Biochemist: Which surface of the target, a matrixin family metalloprotease from Nitrososphaera sp., does this 92-residue minibinder cover?

Target: MPYPWLLFFMALLGMLPFASSSAPAQVETVEFLDGVEEGASAQDSVYTIGTNGYWEAGPVLFVYVSAEQGVDQAAVASAVDLVNSSGNTTVSEWNHLLTSFEGSVPTLSVTQDASQANIHVMLTDFEHPEGKLGKTRLYTVKGVGQVVSAQVEIYSASRMHSQGSLEYALAHELGHALGLSHSTDPGSIMHSVLRLEDGVVQNHVGSCEQEGLSALYVDSVVGSVKC

Starting binder: MARRKLESEEDFDELLRERYAGDPEAYREAREAIAALRRGMREAARRGVLDPEDLADLMYFTQRPAFNEETGLTDEEFKRLLAIVAREVAAE

This is the structural model for those sequences.
């Protein structure tokens, strides 16, 4: 009798009956949301955003959201709604931007089936000793840059939900899951920290995210991109 | 209440015997699930898909709900089990 988690191993190993070849060797990339900073930032005339890899997917990237025991279920429901939302949230800006490109560029959608997911999100109440708010592991095909799996861990999830910042941490880490690295633009959602002014997060999806996603999904370019 | 430290496979066997006292079928099924986990992690590591520690993290992220529902383990217990198995597989 196959266990669901055993089927996961078989898929990872390329052992499922319809796999055409063994999974190629993979390279791990790890990115963090480093924390929160107060106050206005210095402006610069030139910014960059990094890119780590791209999905060669069909029309949808499925996101599975789970949580460690003890995480506020309202936070879990909020994360699911944010990914599925057609509204005006920072998370929904990813799909707005992804649908703006010509061609077959995938968008994000929630799945309730972990085995169907491309991107796995885990909410935790772990308080990172360095104040980090999230972590993404991105696995790419060695030598090619094609993403095959992304794992997003959100720290302090219940607290951030109650403070209204979960949306922004989730948006940041989903940007990593889409293949982006950090931006030097302090107003970018992909900046390494969230910037607060009067208790309000200032980071947003903007021109750096557009340039980075264009490089990844229009040109299949990995590296550093001016924005 | 740290009466049992979960640092070895034997510690988990004692935990399962206690948790499933009076239900030998549930005990056996949980033991078999752990054995299958070990075999899967060993094979994935042997093929060089991921380092054993990375395999443990991936299993925790993606398979925690299903494995824990099947075995009755808590998240912390499963995390400890994965760490033990990853360490053992890395030493082979």
């Amino acid at each position: 009798m196959p266990y669901p988690w055993l089927l996961f191993f078989m898929a990872l190993l390329g052992m499922l009956p319809f796999a055409s070849s063994s999974a190629p060797a993979q390279v791990e990339t790890v990115e963090f949301l480093d924390g929160v900073e107060e106050g206005a930032s210095a402006q610069d005339s030139v910014y960059t955003i990094g890119t780590n890899g791209y999905w060669e997917a069909g029309p949808v990237l499925f996101v599975y959201v789970s949580a460690e025991q003890g995480v506020d279920q309202a936070a879990v429901a909020s994360a699911v709604d944010l990914v599925n939302s057609s509204g005006n949230t920072t998370v929904s800006e990813w799909n707005h931007l992804l649908t703006s490109f010509e061609g077959s560029v995938p968008t994000l959608s929630v799945t309730q089936d972990a085995s169907q997911a491309n991107i796995h999100v885990m909410l935790t109440d772990f308080e990172h000793p360095e104040g980090k708010l999230g972590k993404t592991r991105l696995y790419t095909v060695k030598g090619v840059g094609q993403v095959v799996s992304a794992q997003v861990e959100i720290y302090s999830a219940s607290r951030m939900h109650s403070q209204g910042s979960l949306e922004y941490a989730l948006a940041h880490e989903l940007g990593h899951a889409l293949g982006l690295s950090h931006s030097t633009d302090p107003g970018s959602i992909m900046h390494s920290v969230l910037r607060l002014e009067d208790g309000v997060v200032q980071n947003h999806v903007g021109s750096c995210e557009q340039e980075g996603l264009s490089a990844l999904y229009v040109d299949s370019v990995v590296g550093s991109v001016k924005c | 209440m740290a009466r049992r430290k979960l640092e070895s496979e034997e510690d988990f066997d004692e935990l399962l015997r206690e948790r499933y006292a009076g239900d030998p079928e549930a005990y056996r099924e949980a033991r078999e699930a752990i054995a299958a986990l070990r075999r899967g992690m060993r094979e994935a590591a042997r093929r060089g898909v991921l380092d054993p520690e990375d395999l443990a993290d991936l299993m925790y992220f993606t398979q925690r709900p299903a494995f824990n529902e099947e075995t009755g383990l808590t998240d912390e217990e499963f995390k400890r089990l994965l760490a033990i198995v990853a360490r053992e597989v890395a030493a082979e």

Structural biologist: It covers a hydrophobic helix bearing the target's W5, F8, F9 and L13, strands bearing H120, M122 and Q151, and the E68 loop. Every structure and binding outcome here comes from computation, not measurement.

Biochemist: How does the binder fare with E32Y/R47H/L50F/Q63N?

Structural biologist: Binder R47 touches target L13, L50 touches Y139, and Q63 meets W5 and F8; E32 has no steady partner. Predicted binding is weaker. The candidate cannot be placed reliably, so contacts offer no explanation.

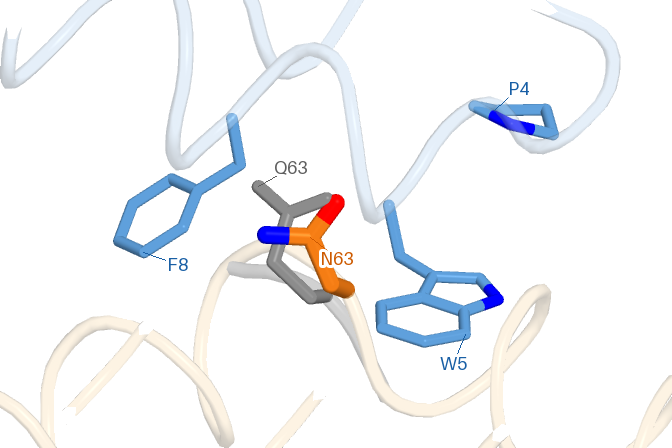
Q63N beside P4, W5 and F8, with the old side chain gray, the new one orange and target residues blue. These views use one predicted model apiece and draw its polar contacts as dashes; the discussion ignores those that don't recur across predictions.

Biochemist: What about E43P/L55R/Y60R/F67L?

Structural biologist: E43 rests on target L13, L55 grazes L12, Y60 meets E68 and M122, and F67 touches W5. The set is predicted to be strongly deleterious, with no dependable pose. A helix-breaking proline or added charge near hydrophobic residues could be responsible.

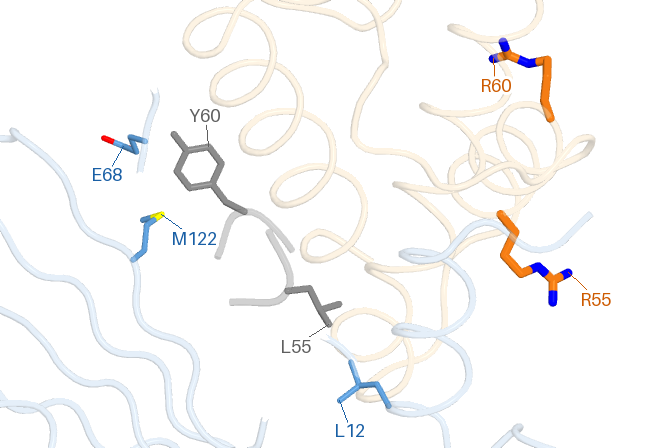
Y60R and L55R, laid onto the parent's pose, with target L12, E68 and M122.

Biochemist: And D54Q alone?

Structural biologist: D54, in binder helix 3, sits near the target's similarly charged E28. This mutation is predicted to be beneficial and enters the parent sequence. Q54 lies against target Y139, and removing the repulsion probably outweighs the contacts lost elsewhere.

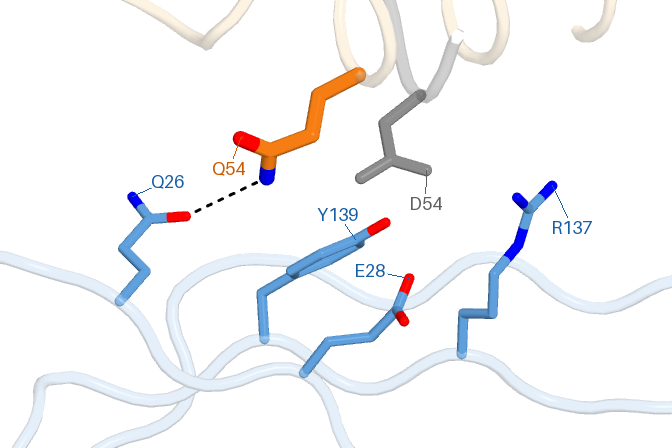
D54Q with target Q26, E28, R137 and Y139.

Biochemist: What does adding T62V/Q63S/P65D do?

Structural biologist: T62 touches target A114 and H120, Q63 touches W5 and F8, and P65 has no steady partner. Predicted binding is stronger, so all three carry forward. V62 nestles against F8, F9 and H120, S63 hydrogen-bonds to the W5 backbone, and D65 to Y64. Hydrophobic packing, hydrogen bonding and removing a proline from helix 3 may each contribute.

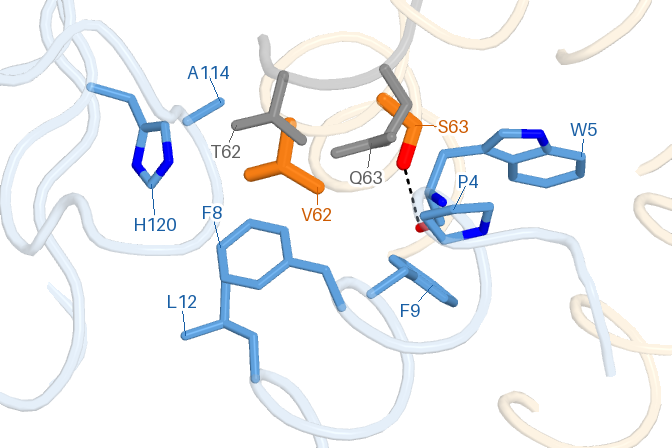
T62V and Q63S among target residues including W5, F8, F9 and H120.

Biochemist: What happens with F61M?

Structural biologist: F61 spans target H120, M122, Q151, V152 and E153. The swap is predicted to be neutral and is not kept. M61 retains H120, M122 and Q151, though binder D65 loses its bond to Y64. An aromatic ring seems unnecessary here.

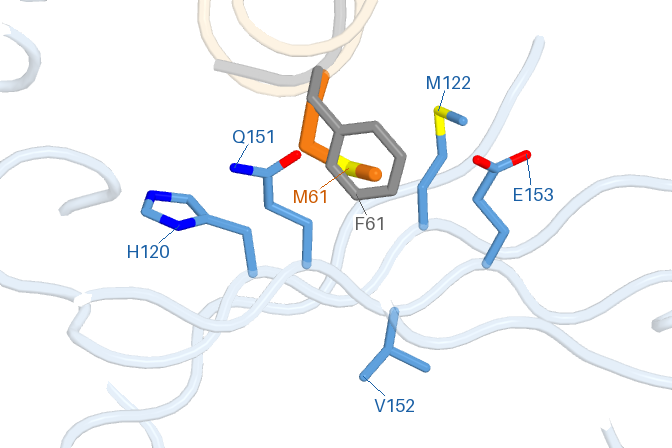
F61M with target H120, M122, Q151, V152 and E153.

Biochemist: And A33V/V49F/V62T/D75H?

Structural biologist: A33 touches target Y3; V49 meets L13, L16 and Q26; V62 meets F8, F9 and H120; D75 hydrogen-bonds to Q69. Predicted binding is much weaker. F49 reaches P17 and F18, but T62 loses F9 and H75 loses the Q69 bonds, which may outweigh that gain.

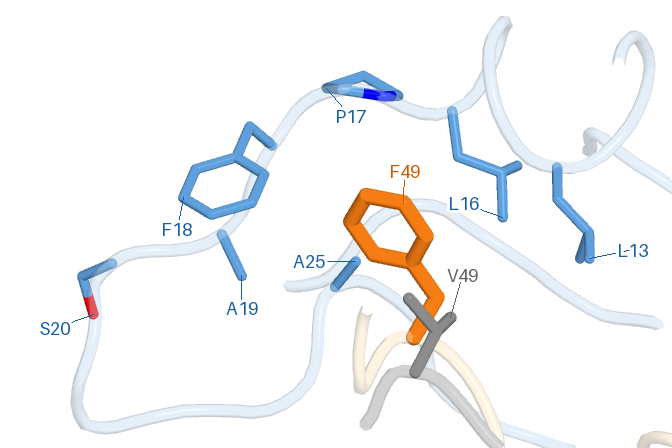
V49F among target residues including L13, L16, P17 and F18.

Biochemist: How about A33M/R47I/L55Y?

Structural biologist: A33 rests on target Y3, R47 only brushes the area around L13, and L55 lies against F9 and L13. Together the mutations are predicted to be highly deleterious. M33 moves to W5, I47 stays marginal, and Y55 merely grazes F9 and L13. Tyrosine may fit poorly there, though its effect is not isolated.

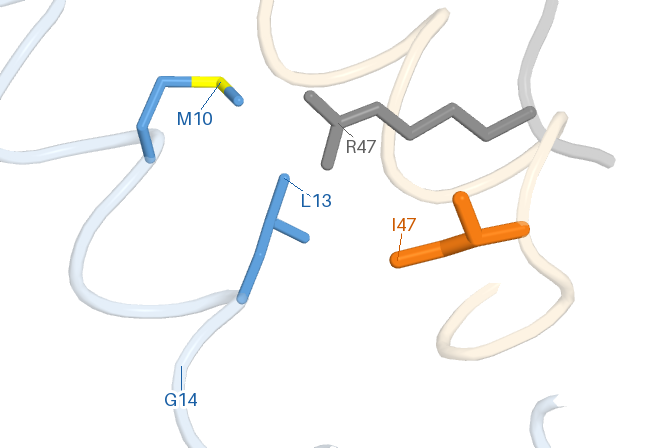
R47I with target M10, L13 and G14.

Biochemist: What of R47K/D51S/F61M/N68L?

Structural biologist: R47 skims the target, F61 covers the strands around M122, and D51 and N68 lack steady partners. This candidate is predicted to be beneficial and becomes the parent sequence. K47 reaches target F18, M61 keeps most of the strand contacts, L68 brushes Q69, and S51 stays free. Since F61M alone was neutral, the gain probably involves the other mutations.

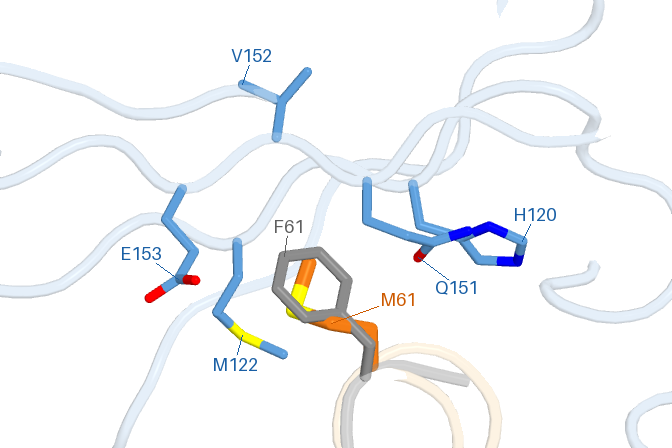
F61M in this candidate, with target H120, M122, Q151, V152 and E153.

Biochemist: Where does V49D/Q54F/M61E/K79Q lead?

Structural biologist: V49 touches target L16, P17 and F18, Q54 now hydrogen-bonds to E28, M61 covers the strands, and K79 forms a salt bridge with E68. Predicted binding is far weaker. The pose shifts, and none of the new residues holds a steady contact. Putting carboxylates at packing positions is a plausible cause.

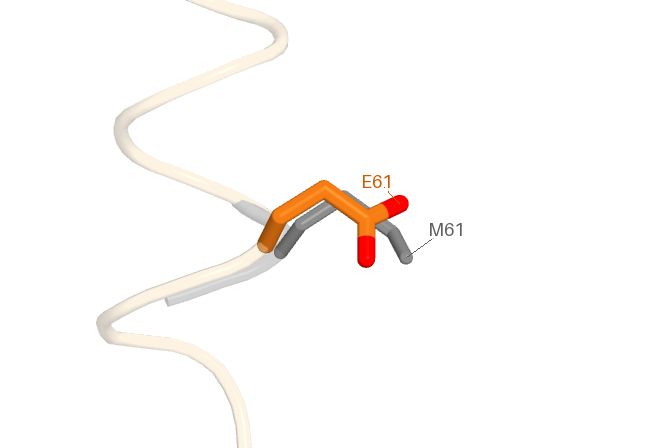
M61E, drawn without target residues, with the parent binder laid onto the new pose.

Biochemist: And E32N/L55W/D65N?

Structural biologist: E32 grazes target Y3, L55 meets F9 and L13, and D65 hydrogen-bonds to Y64 and S66. These mutations are predicted to be severely deleterious. No trustworthy pose emerges, so crowding by the tryptophan is only a guess.

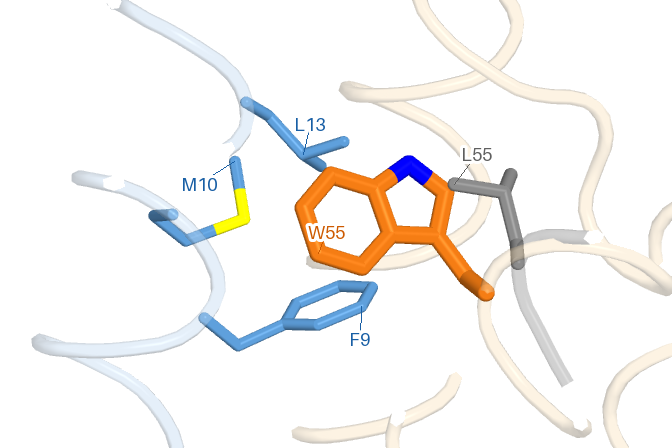
L55W, laid onto the parent's pose, with target F9, M10 and L13.

Biochemist: What does M59W do by itself?

Structural biologist: M59 lies against W5 and F9 on the target's helix. With tryptophan, predicted binding is much weaker, and the binder has no reliable placement. A rigid double ring probably cannot fit where flexible methionine does.

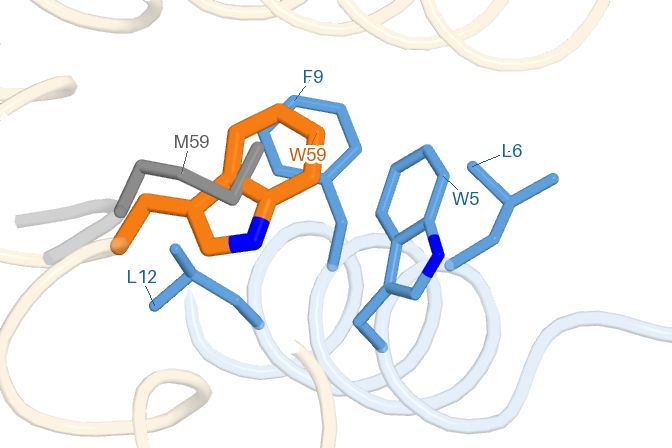
M59W with target W5, L6, F9 and L12.

Biochemist: How does L50A/Q54F/M61E/A83T compare?

Structural biologist: L50 bridges target L13, L16, V27 and Y139, Q54 bonds to E28, M61 covers the strands, and A83 has no steady partner. The combination is predicted to be strongly deleterious. In a shifted pose, A50 makes only a backbone hydrogen bond to Y139, F54 meets Q151, E61 skims A67 and M122, and T83 stays free. Lost packing may explain it, as may repulsion between E61 and target E153.

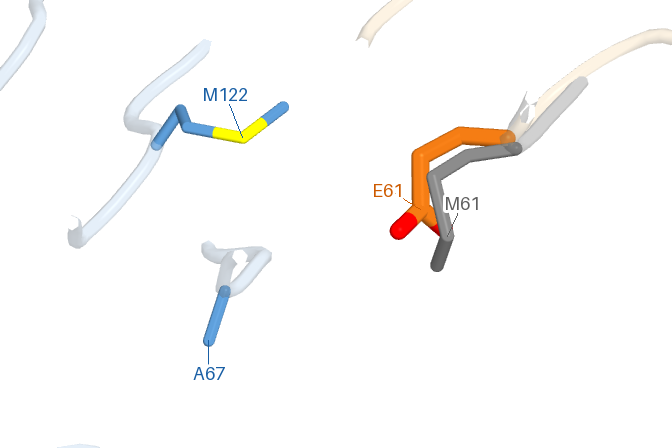
M61E with target A67 and M122, the parent binder laid onto the new pose.

Biochemist: What about D65W?

Structural biologist: D65 hydrogen-bonds to target Y64 and S66. Predicted binding becomes far weaker, and no convincing pose remains. This hydroxyl-bearing patch likely suits a small hydrogen-bond acceptor better than a bulky indole.

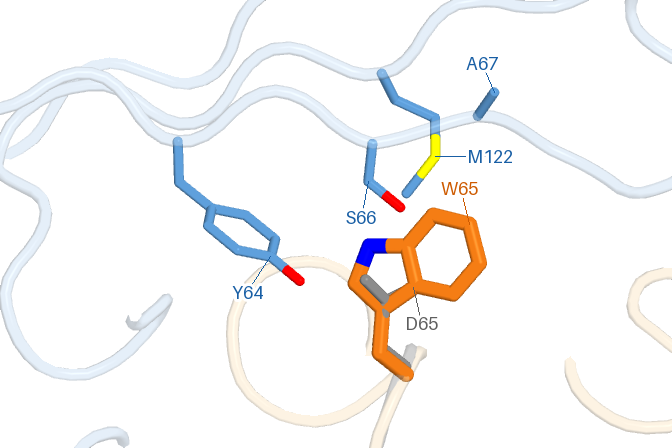
D65W, laid onto the parent's pose, with target Y64, S66, A67 and M122.

Biochemist: And M61I?

Structural biologist: M61 touches target H120, M122, Q151 and E153. Though chemically modest, the mutation is predicted to be highly deleterious. I61 keeps only H120 and Q151, while binder Y60 and D65 lose their bonds to E68 and Y64. Beta-branched isoleucine seems to lack the reach that methionine and phenylalanine share.

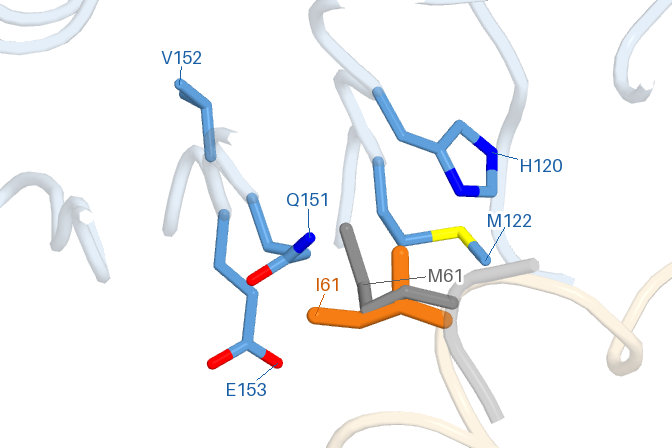
M61I with target H120, M122, Q151, V152 and E153.

Biochemist: What comes of E32R/A33I/F67Y/K79Y?

Structural biologist: E32 brushes target Y3, A33 contacts it through side chain and backbone, F67 rests on W5, and K79 pairs with E68. Predicted binding is much weaker, with no reliable pose. Tyrosine cannot keep the salt bridge, but the mutations' effects cannot be separated.

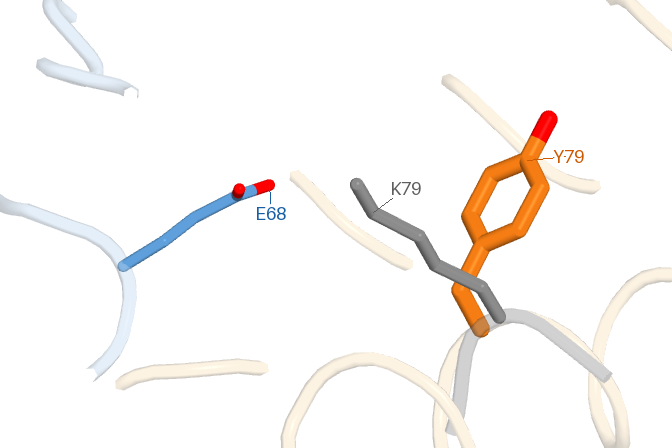
K79Y, laid onto the parent's pose, with target E68.

Biochemist: Which candidate is best overall?

Structural biologist: The one carrying R47K/D51S/D54Q/F61M/T62V/Q63S/P65D/N68L. Its predicted binding is far stronger than the starting binder's, and its interface is modelled with confidence.

Final binder: MARRKLESEEDFDELLRERYAGDPEAYREAREAIAALRRGMREAARKGVLSPEQLADLMYMVSRDAFLEETGLTDEEFKRLLAIVAREVAAE

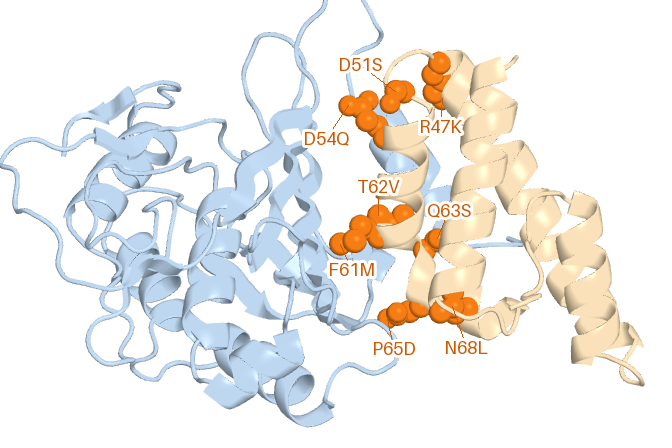
The final complex, with the target pale blue, the binder pale orange and side chains that differ from the start as orange spheres.

Biochemist: So what does this target want from a binder?

Structural biologist: The predictions favor moderately sized hydrophobic side chains along the target's helix and the loop after it: binder V49, L50, L55, M59 and V62, with F67 against target W5. Position 61 is best served by methionine or phenylalanine reaching across the strands to M122.

Around that core, they favor matched polar groups: uncharged Q54 beside target E28, D57 opposite R137, D65 at Y64 and S66, and Y60, D75 and K79 along the E68 and Q69 loop.

Single mutations argue against aspartate at binder position 54, tryptophan at 59 or 65, and isoleucine at 61. Bulky or charged residues at 55 and glutamate at 61 also look unfavorable, though that evidence comes only from combined mutations.